# A nanobody against an MqsA family antitoxin

The surface this nanobody covered ran from a loop near the target's N-terminus, across a short strand, to the side of a helix. The target was a bacterial MqsA family antitoxin from a type II toxin-antitoxin system.

Target sequence: MKCPLCGKGTLVPEVREETCEYLGKSINIQMPGKYCSSCGDGIFSTSETEYYLETVKAFRAQVDSEPLPPAAIRKVRKRLKLTQKRAGEIFGGGIRAFSQYERGITRPGKAADTLLRLLDRHPELLKEVAN

Starting nanobody: EVQLVESGGGLVQPGGSLRLSCAASGRTVSDFTSGWYRQAPGKGRELVAGIKKDGGRTGYADSVKGRFTISRDNAKNTLYLQMNSLRPEDTAVYYCAFSSGSISFSNELFYDYWGQGTLVTVSS

Predicted starting complex, target first:
Amino acid sequence: MKCPLCGKGTLVPEVREETCEYLGKSINIQMPGKYCSSCGDGIFSTSETEYYLETVKAFRAQVDSEPLPPAAIRKVRKRLKLTQKRAGEIFGGGIRAFSQYERGITRPGKAADTLLRLLDRHPELLKEVAN
Amino acid sequence: EVQLVESGGGLVQPGGSLRLSCAASGRTVSDFTSGWYRQAPGKGRELVAGIKKDGGRTGYADSVKGRFTISRDNAKNTLYLQMNSLRPEDTAVYYCAFSSGSISFSNELFYDYWGQGTLVTVSS
């Protein structure tokens, strides 16, 4: 069957690896479907699409349950425009905490990790926490 | 994370041309499978053109084939849509979208990042 998008290739049933990336983590999804031999576009049934979306949702939920990696902590702090010293005062752990978090020496506690994630999504709330 | 900002929309007469730009920040445009979607008033959003991150293969909706060209410029970190021979039915809000995946550019559910949209009006 000719590809409905590009008109040049043939749709071929196969399983291809789809890489999903989230917060510095990745997962490989074995994704069955029909793929165009020329442009590489994939065509999926309803059940194949649901499988992909639920797999991505579960992966992101798993990543969200883990502590932020050191690089992600640094990115969040910088996005909030905070020095390491000021971040330690706001999130707890003292003035050296973020130097240690961002070097991977220690990990923030669950409360601090959760607050970092919350403020990354809602930076305007920083004023509520920082006084 | 990546942020996308479209520009280049406007009013143009039938038969005219526009070039839409989608400026990306945060990550390199070539790391993504990218697409342009459009949504006319009262209608669903539809794919216009796509470009795969691997190999740069492209695909176009039948309604725009031969008139529109998708491209990207890694030096400017920008995705483009060159629109020629514009028709009134091309009137829509145009969105760029980026996916970290490589298996589909025609399925909008696979796109993680979307721009705010830029309006294109084709009218006498």
């Amino acid at each position: 069957m000719k590809c409905p998008l590009c008109g040049k290739g043939t749709l071929v049933p196969e399983v291809r690896e789809e890489t999903c990336e989230y917060l510095g983590k990745s997962i490989n999804i074995q994704m069955p479907g029909k793929y165009c031999s020329s442009c590489g576009d994939g065509i999926f049934s309803t059940s194949e699409t649901e499988y992909y979306l639920e797999t991505v949702k579960a992966f992101r939920a798993q990543v969200d349950s883990e502590p932020l990696p050191p690089a992600a902590i640094r990115k969040v702090r910088k996005r909030l425009k905070l020095t390491q010293k000021r971040a330690g005062e706001i999130f707890g752990g003292g003035i050296r905490a973020f130097s240690q978090y961002e070097r991977g020496i220690t990990r923030p506690g669950k409360a601090a990790d959760t607050l970092l994630r919350l403020l990354d999504r809602h930076p305007e709330l920083l004023k509520e926490v920082a006084n | 994370e990546v942020q996308l900002v479209e520009s280049g929309g406007g009013l143009v007469q039938p038969g005219g041309s526009l070039r839409l730009s989608c400026a990306a920040s945060g990550r390199t445009v070539s790391d993504f499978t990218s697409g342009w979607y459009r949504q006319a008033p009262g209608k669903g959003r539809e794919l216009v053109a796509g470009i795969k991150k691997d190999g740069g293969r492209t695909g176009y909706a039948d309604s725009v084939k031969g008139r529109f060209t998708i491209s990207r410029d890694n030096a400017k970190n920008t995705l483009y849509l060159q629109m020629n021979s514009l028709r009134p039915e091309d009137t829509a809000v145009y969105y760029c979208a980026f996916s970290s995946g490589s298996i589909s550019f025609s399925n909008e559910l696979f796109y993680d990042y979307w721009g705010q949209g830029t309006l294109v009006t084709v009218s006498s």

Residues are numbered sequentially along each chain, without an antibody numbering scheme. The binder's CDR3 lay along the target's Asp41 and Gly42 and reached toward Phe44 and Tyr52, while CDR2 and the framework met the region around Gly40 and Leu5. Every structure and outcome here came from a computational model, with nothing measured in an assay. Each variant was built on, and compared with, the best design so far, called the working design.

## The start of CDR3

Ser102Tyr ranked worse than the starting design. The binder's serine had made a backbone hydrogen bond to the target's Glu18. The model could not place the variant with confidence, so the cause remained uncertain, though a rigid ring may have been hard to fit beside that strand.

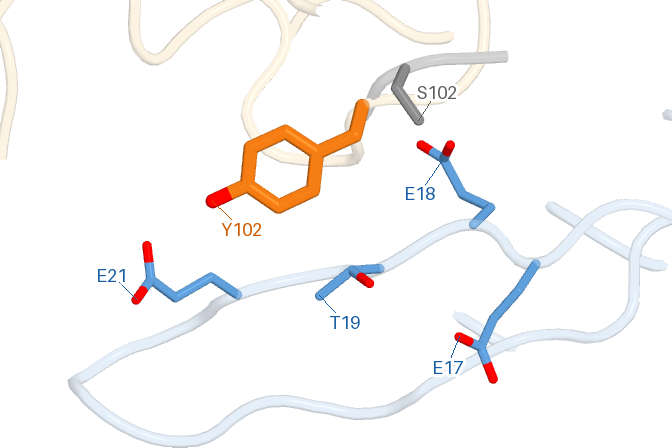
Ser102Tyr laid onto the earlier design's pose near target Glu17, Glu18, Thr19 and Glu21, with the old side chain gray, the new one orange and target residues blue. Throughout, dashed lines are the polar contacts of just the one model drawn; the description keeps to bonds found in a majority of the models.

Ser100Asp left the ranking about where it was. Serine had only grazed the target's Thr19, Cys20 and Glu21, and aspartate was similarly remote from Glu18 and Arg60. The binder's Ile103 picked up contact with target Tyr52, to no evident benefit, and serine stayed.

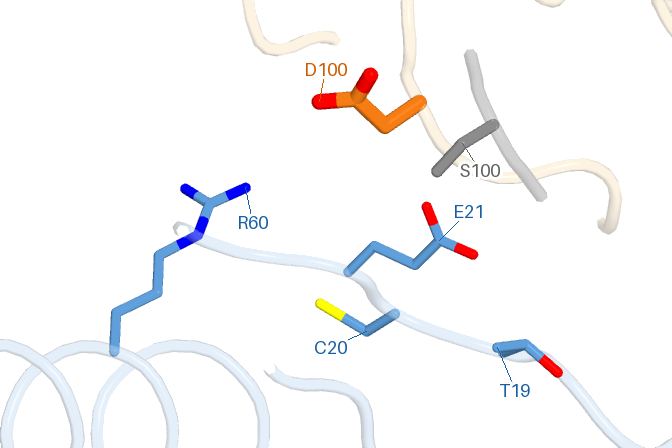
Ser100Asp beside target Thr19, Cys20, Glu21 and Arg60.

## CDR3 against the helix and the Leu5 loop

Phe110Leu outperformed the starting design in silico and became the working design. Both side chains rested against the target's Phe44 and Tyr52, but the smaller, more flexible leucine may have let the binder settle differently. In the framework, Tyr60 gained a backbone hydrogen bond with target Leu5, while Lys65 bonded to the backbone of Pro4 and leaned on Leu5. The binder's Lys52 stopped packing against Gly40.

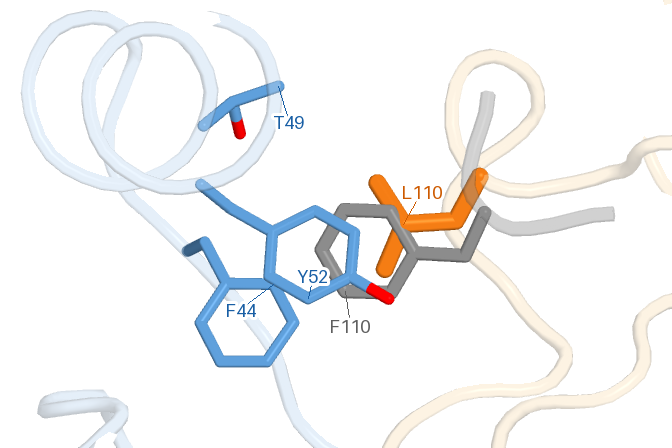
Phe110Leu with target Phe44, Thr49 and Tyr52.

Phe105Tyr was a poorer predicted binder. Tyrosine preserved the ring's contacts with target Leu5, Cys39 and Asp41, along with the backbone hydrogen bond to Asp41. The added hydroxyl found no partner, and the binder's Lys65 lost its packing against Leu5, but these small differences did not clearly explain the drop.

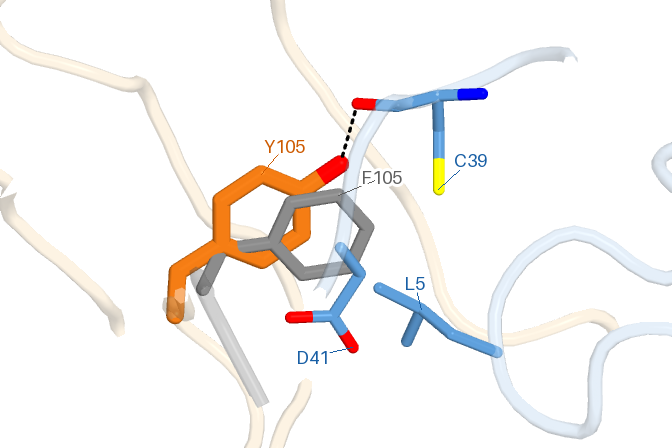
Phe105Tyr with target Leu5, Cys39 and Asp41.

Leu109Ala made little difference to the ranking and was not adopted. Leucine had lain against Thr49 and Leu53 on the target's helix, which alanine could scarcely reach. That packing apparently contributed little.

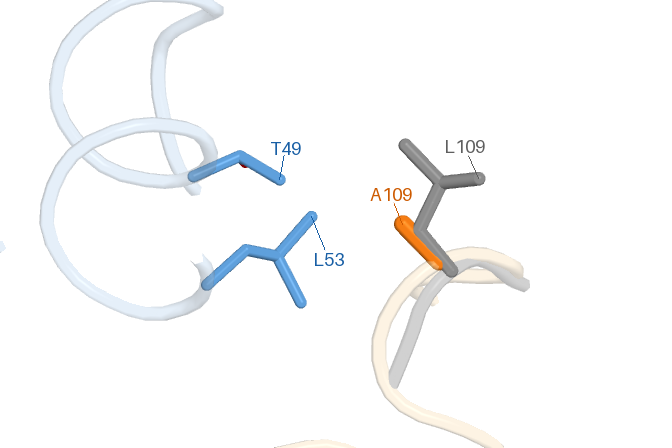
Leu109Ala facing target Thr49 and Leu53.

Ser106Tyr was far less likely to bind, by the model. Serine had touched target Leu5 and hydrogen-bonded to Asp41 through both its backbone and its hydroxyl. Tyrosine gave up those bonds and lay against Pro4, Leu5 and Ile43, while the framework bonds from Tyr60 and Lys65 to that loop disappeared. New hydrophobic contact, including binder Leu110 against target Leu53, seemed a poor substitute for the polar pairing.

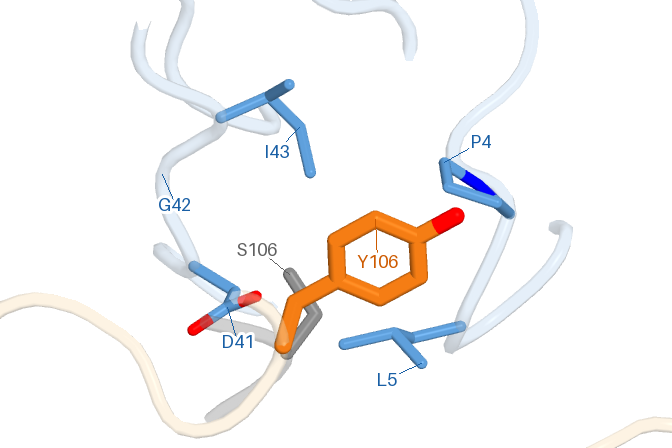
Ser106Tyr among target Pro4, Leu5, Asp41, Gly42 and Ile43.

Phe105Leu ranked far worse. Leucine still touched target Leu5 and kept the backbone bond to Asp41, but it no longer packed against Cys39 or Asp41. The same framework hydrogen bonds were lost, suggesting that the broad aromatic ring had helped seat the binder across this region.

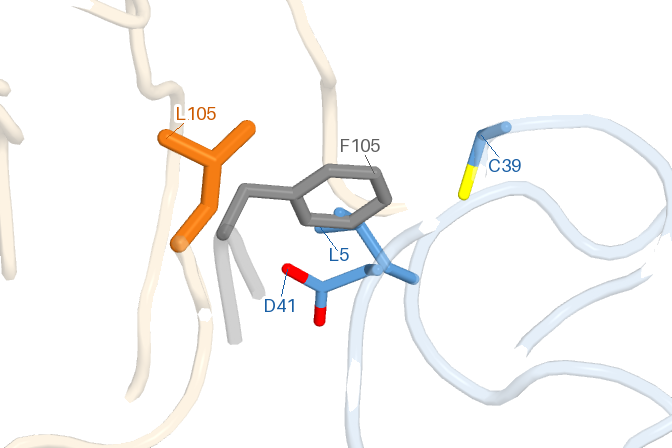
Phe105Leu beside target Leu5, Cys39 and Asp41.

Phe105Ile also underperformed by a wide margin in silico. Like leucine, isoleucine retained only the Leu5 contact and the backbone bond to Asp41, and the framework again lost its bonds to the Leu5 loop. Neither branched shape replaced the ring, so hydrophobicity alone appeared insufficient.

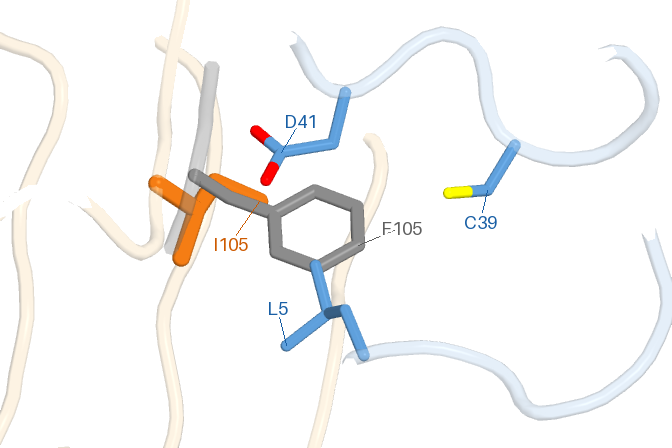
Phe105Ile beside target Leu5, Cys39 and Asp41.

Leu110Thr was a much poorer predicted binder. Leucine had covered the target's Phe44 and Tyr52, whereas the variant yielded no reliable binding geometry to inspect. Threonine was plausibly too short and polar for that aromatic surface.

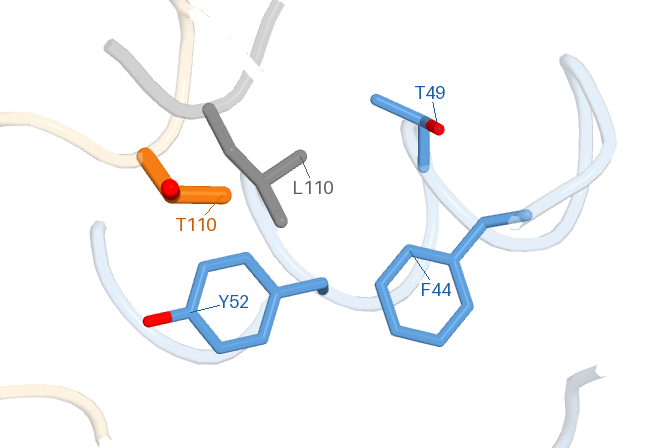
Leu110Thr with target Phe44, Thr49 and Tyr52.

## CDR2 and the neighboring CDR3 contacts

Lys52Leu ranked better and was carried forward alongside Phe110Leu. The binder's lysine had hydrogen-bonded to the backbone of target Gly40, but it also held a positive charge close to the target's Arg16. Leucine gave up the bond, removed the like-charge pairing and packed against Gly40. Relief of repulsion, better packing or both could have accounted for the gain.

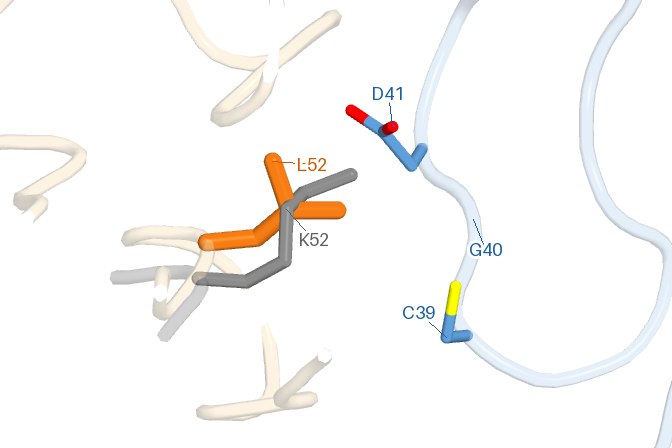
Lys52Leu near target Cys39, Gly40 and Asp41.

Phe105Tyr, now on the design carrying Leu52, ranked about level. The ring again kept its contacts with target Leu5, Cys39 and Asp41, and this time the binder's Lys65 gained a hydrogen bond to the backbone of Leu5. The cost of the hydroxyl seemed to depend on context, but it helped in neither setting, and phenylalanine stayed.

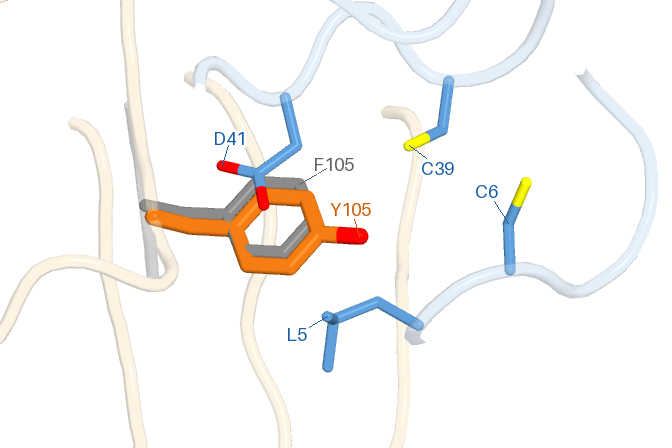
Phe105Tyr with target Leu5, Cys6, Cys39 and Asp41.

Leu109Ala, repeated on this working design, was again neutral in silico. Most of the contact with target Thr49 and Leu53 vanished, strengthening the inference that it was dispensable. With nothing gained, leucine was retained.

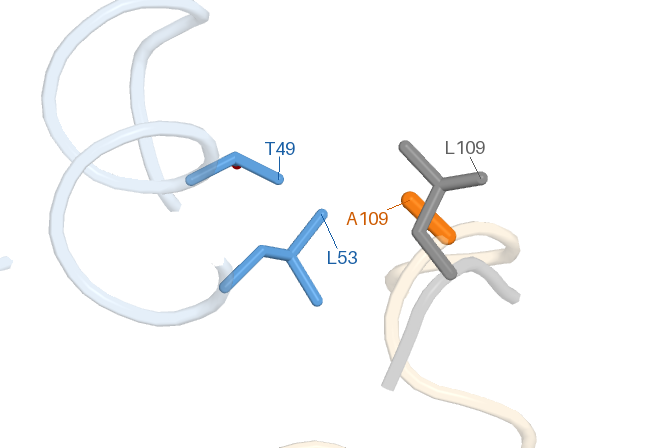
Leu109Ala opposite target Thr49 and Leu53.

Arg57Lys, in CDR2, was neither a better nor a poorer predicted binder. Both long, positively charged side chains lay against target Cys39, so arginine's guanidinium group seemed to have no special role. The binder's Ser106 lost its contact with Leu5 without apparent cost, and the working design was unchanged.

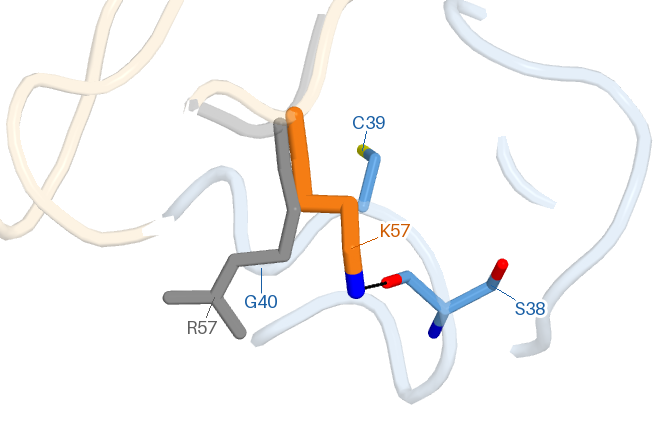
Arg57Lys near target Ser38, Cys39 and Gly40.

## CDR3 along the target's strands and aromatic patch

Ser106Gln ranked far worse. Serine's hydrogen bonds to target Asp41 had been made at short reach, and the model found no dependable placement for the variant. Glutamine can also donate hydrogen bonds, but its amide may have extended too far to take the hydroxyl's place.

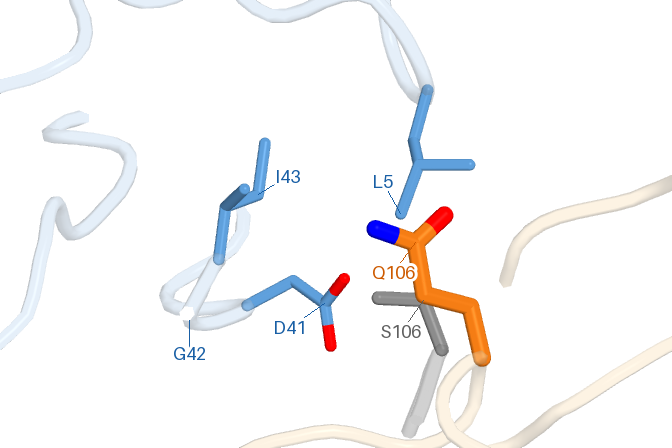
Ser106Gln with target Leu5, Asp41, Gly42 and Ile43.

Leu110Tyr underperformed the working design in silico. Tyrosine still met the target's Phe44 and Tyr52, but the binder's Ile103 lost its own contact with Tyr52. Since phenylalanine had also ranked below leucine, an aromatic ring was probably bulkier than this site preferred.

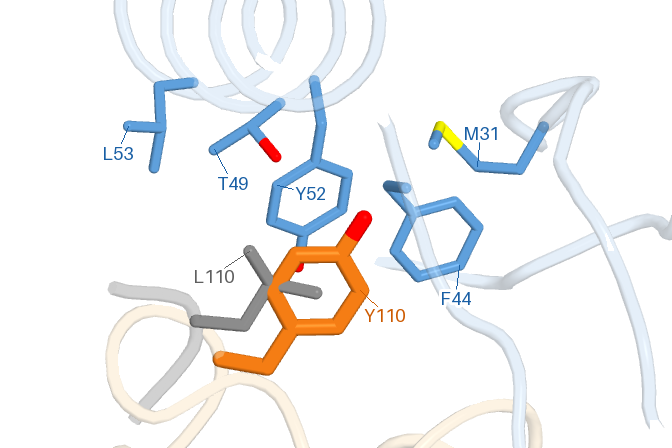
Leu110Tyr among target Met31, Phe44, Thr49, Tyr52 and Leu53.

Ser106Gly was much less likely to bind, by the model. Glycine kept the backbone bond to target Asp41 but lost the side-chain bond and the contact with Leu5, and the binder's Lys65 let go of Pro4 and Leu5. Smallness alone was therefore not enough. Together with tyrosine and glutamine, glycine pointed to a need for a short side chain that could hydrogen-bond to Asp41, although extra backbone flexibility may also have hurt.

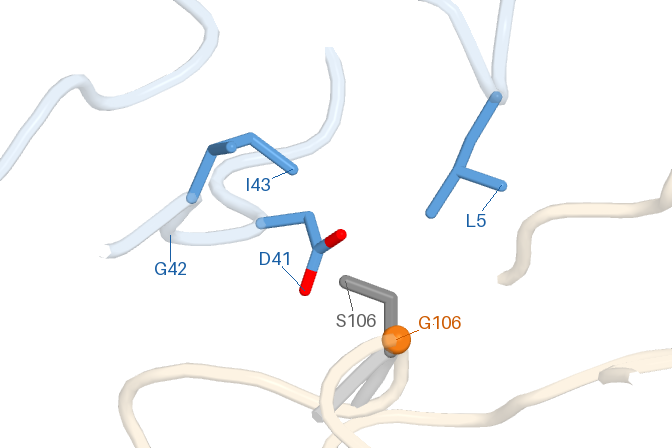
Ser106Gly with target Leu5, Asp41, Gly42 and Ile43.

Ser102Gln ranked about the same and was not kept. In the working design, serine bonded to target Glu18 through both backbone and side chain. Glutamine preserved the backbone bond and reached the backbone of Glu17 with its side chain, while binder Ile103 lost contact with target Tyr52. The position seemed to accept a flexible polar residue more readily than it had the tyrosine ring.

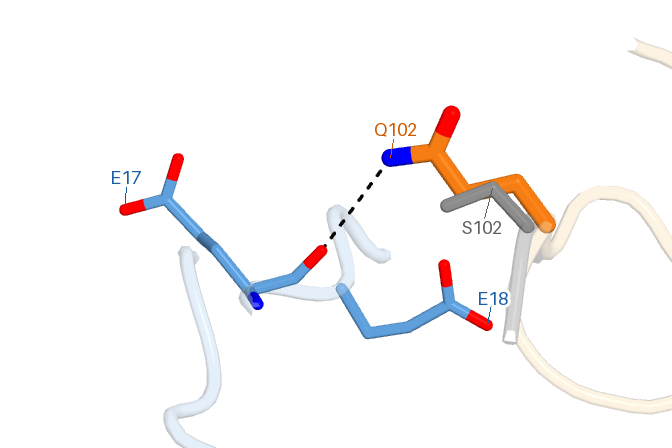
Ser102Gln beside target Glu17 and Glu18.

## What this surface wants from a binder

The best design overall was Lys52Leu + Phe110Leu. It ranked far better than the start, and the model was moderately confident in its interface.

Final nanobody: EVQLVESGGGLVQPGGSLRLSCAASGRTVSDFTSGWYRQAPGKGRELVAGILKDGGRTGYADSVKGRFTISRDNAKNTLYLQMNSLRPEDTAVYYCAFSSGSISFSNELLYDYWGQGTLVTVSS

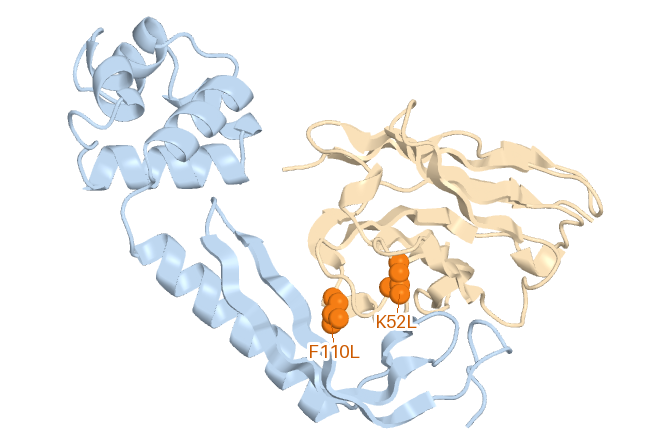
The whole final complex, with the target pale blue, the binder pale orange and the changed side chains, Leu52 and Leu110, as orange spheres.

The predictions favored an interface centered on CDR3, with an aromatic ring at binder position 105, preferably phenylalanine, spanning target Leu5, Cys39 and Asp41. Beside it they favored serine at 106, bonded to Asp41. At 110 they preferred a medium-sized aliphatic side chain, leucine, against Phe44 and Tyr52. In CDR2, uncharged leucine at 52 suited the surface at Gly40, near the target's Arg16.

The binder's Ile103 on the hydrophobic patch, Ser104 at Asp41 and Gly42, and Asp112 in a salt bridge with Arg60 also lined the interface, but were never mutated. The same was true of framework Tyr60 and Lys65, whose hold on the Leu5 loop weakened in several poorer variants. There was more latitude at 100, 109 and 57, and for glutamine at 102.

The predictions argued against branched aliphatic residues at 105, either enlarging or removing the side chain at 106, aromatic rings or threonine at 110, tyrosine at 102, and lysine at 52.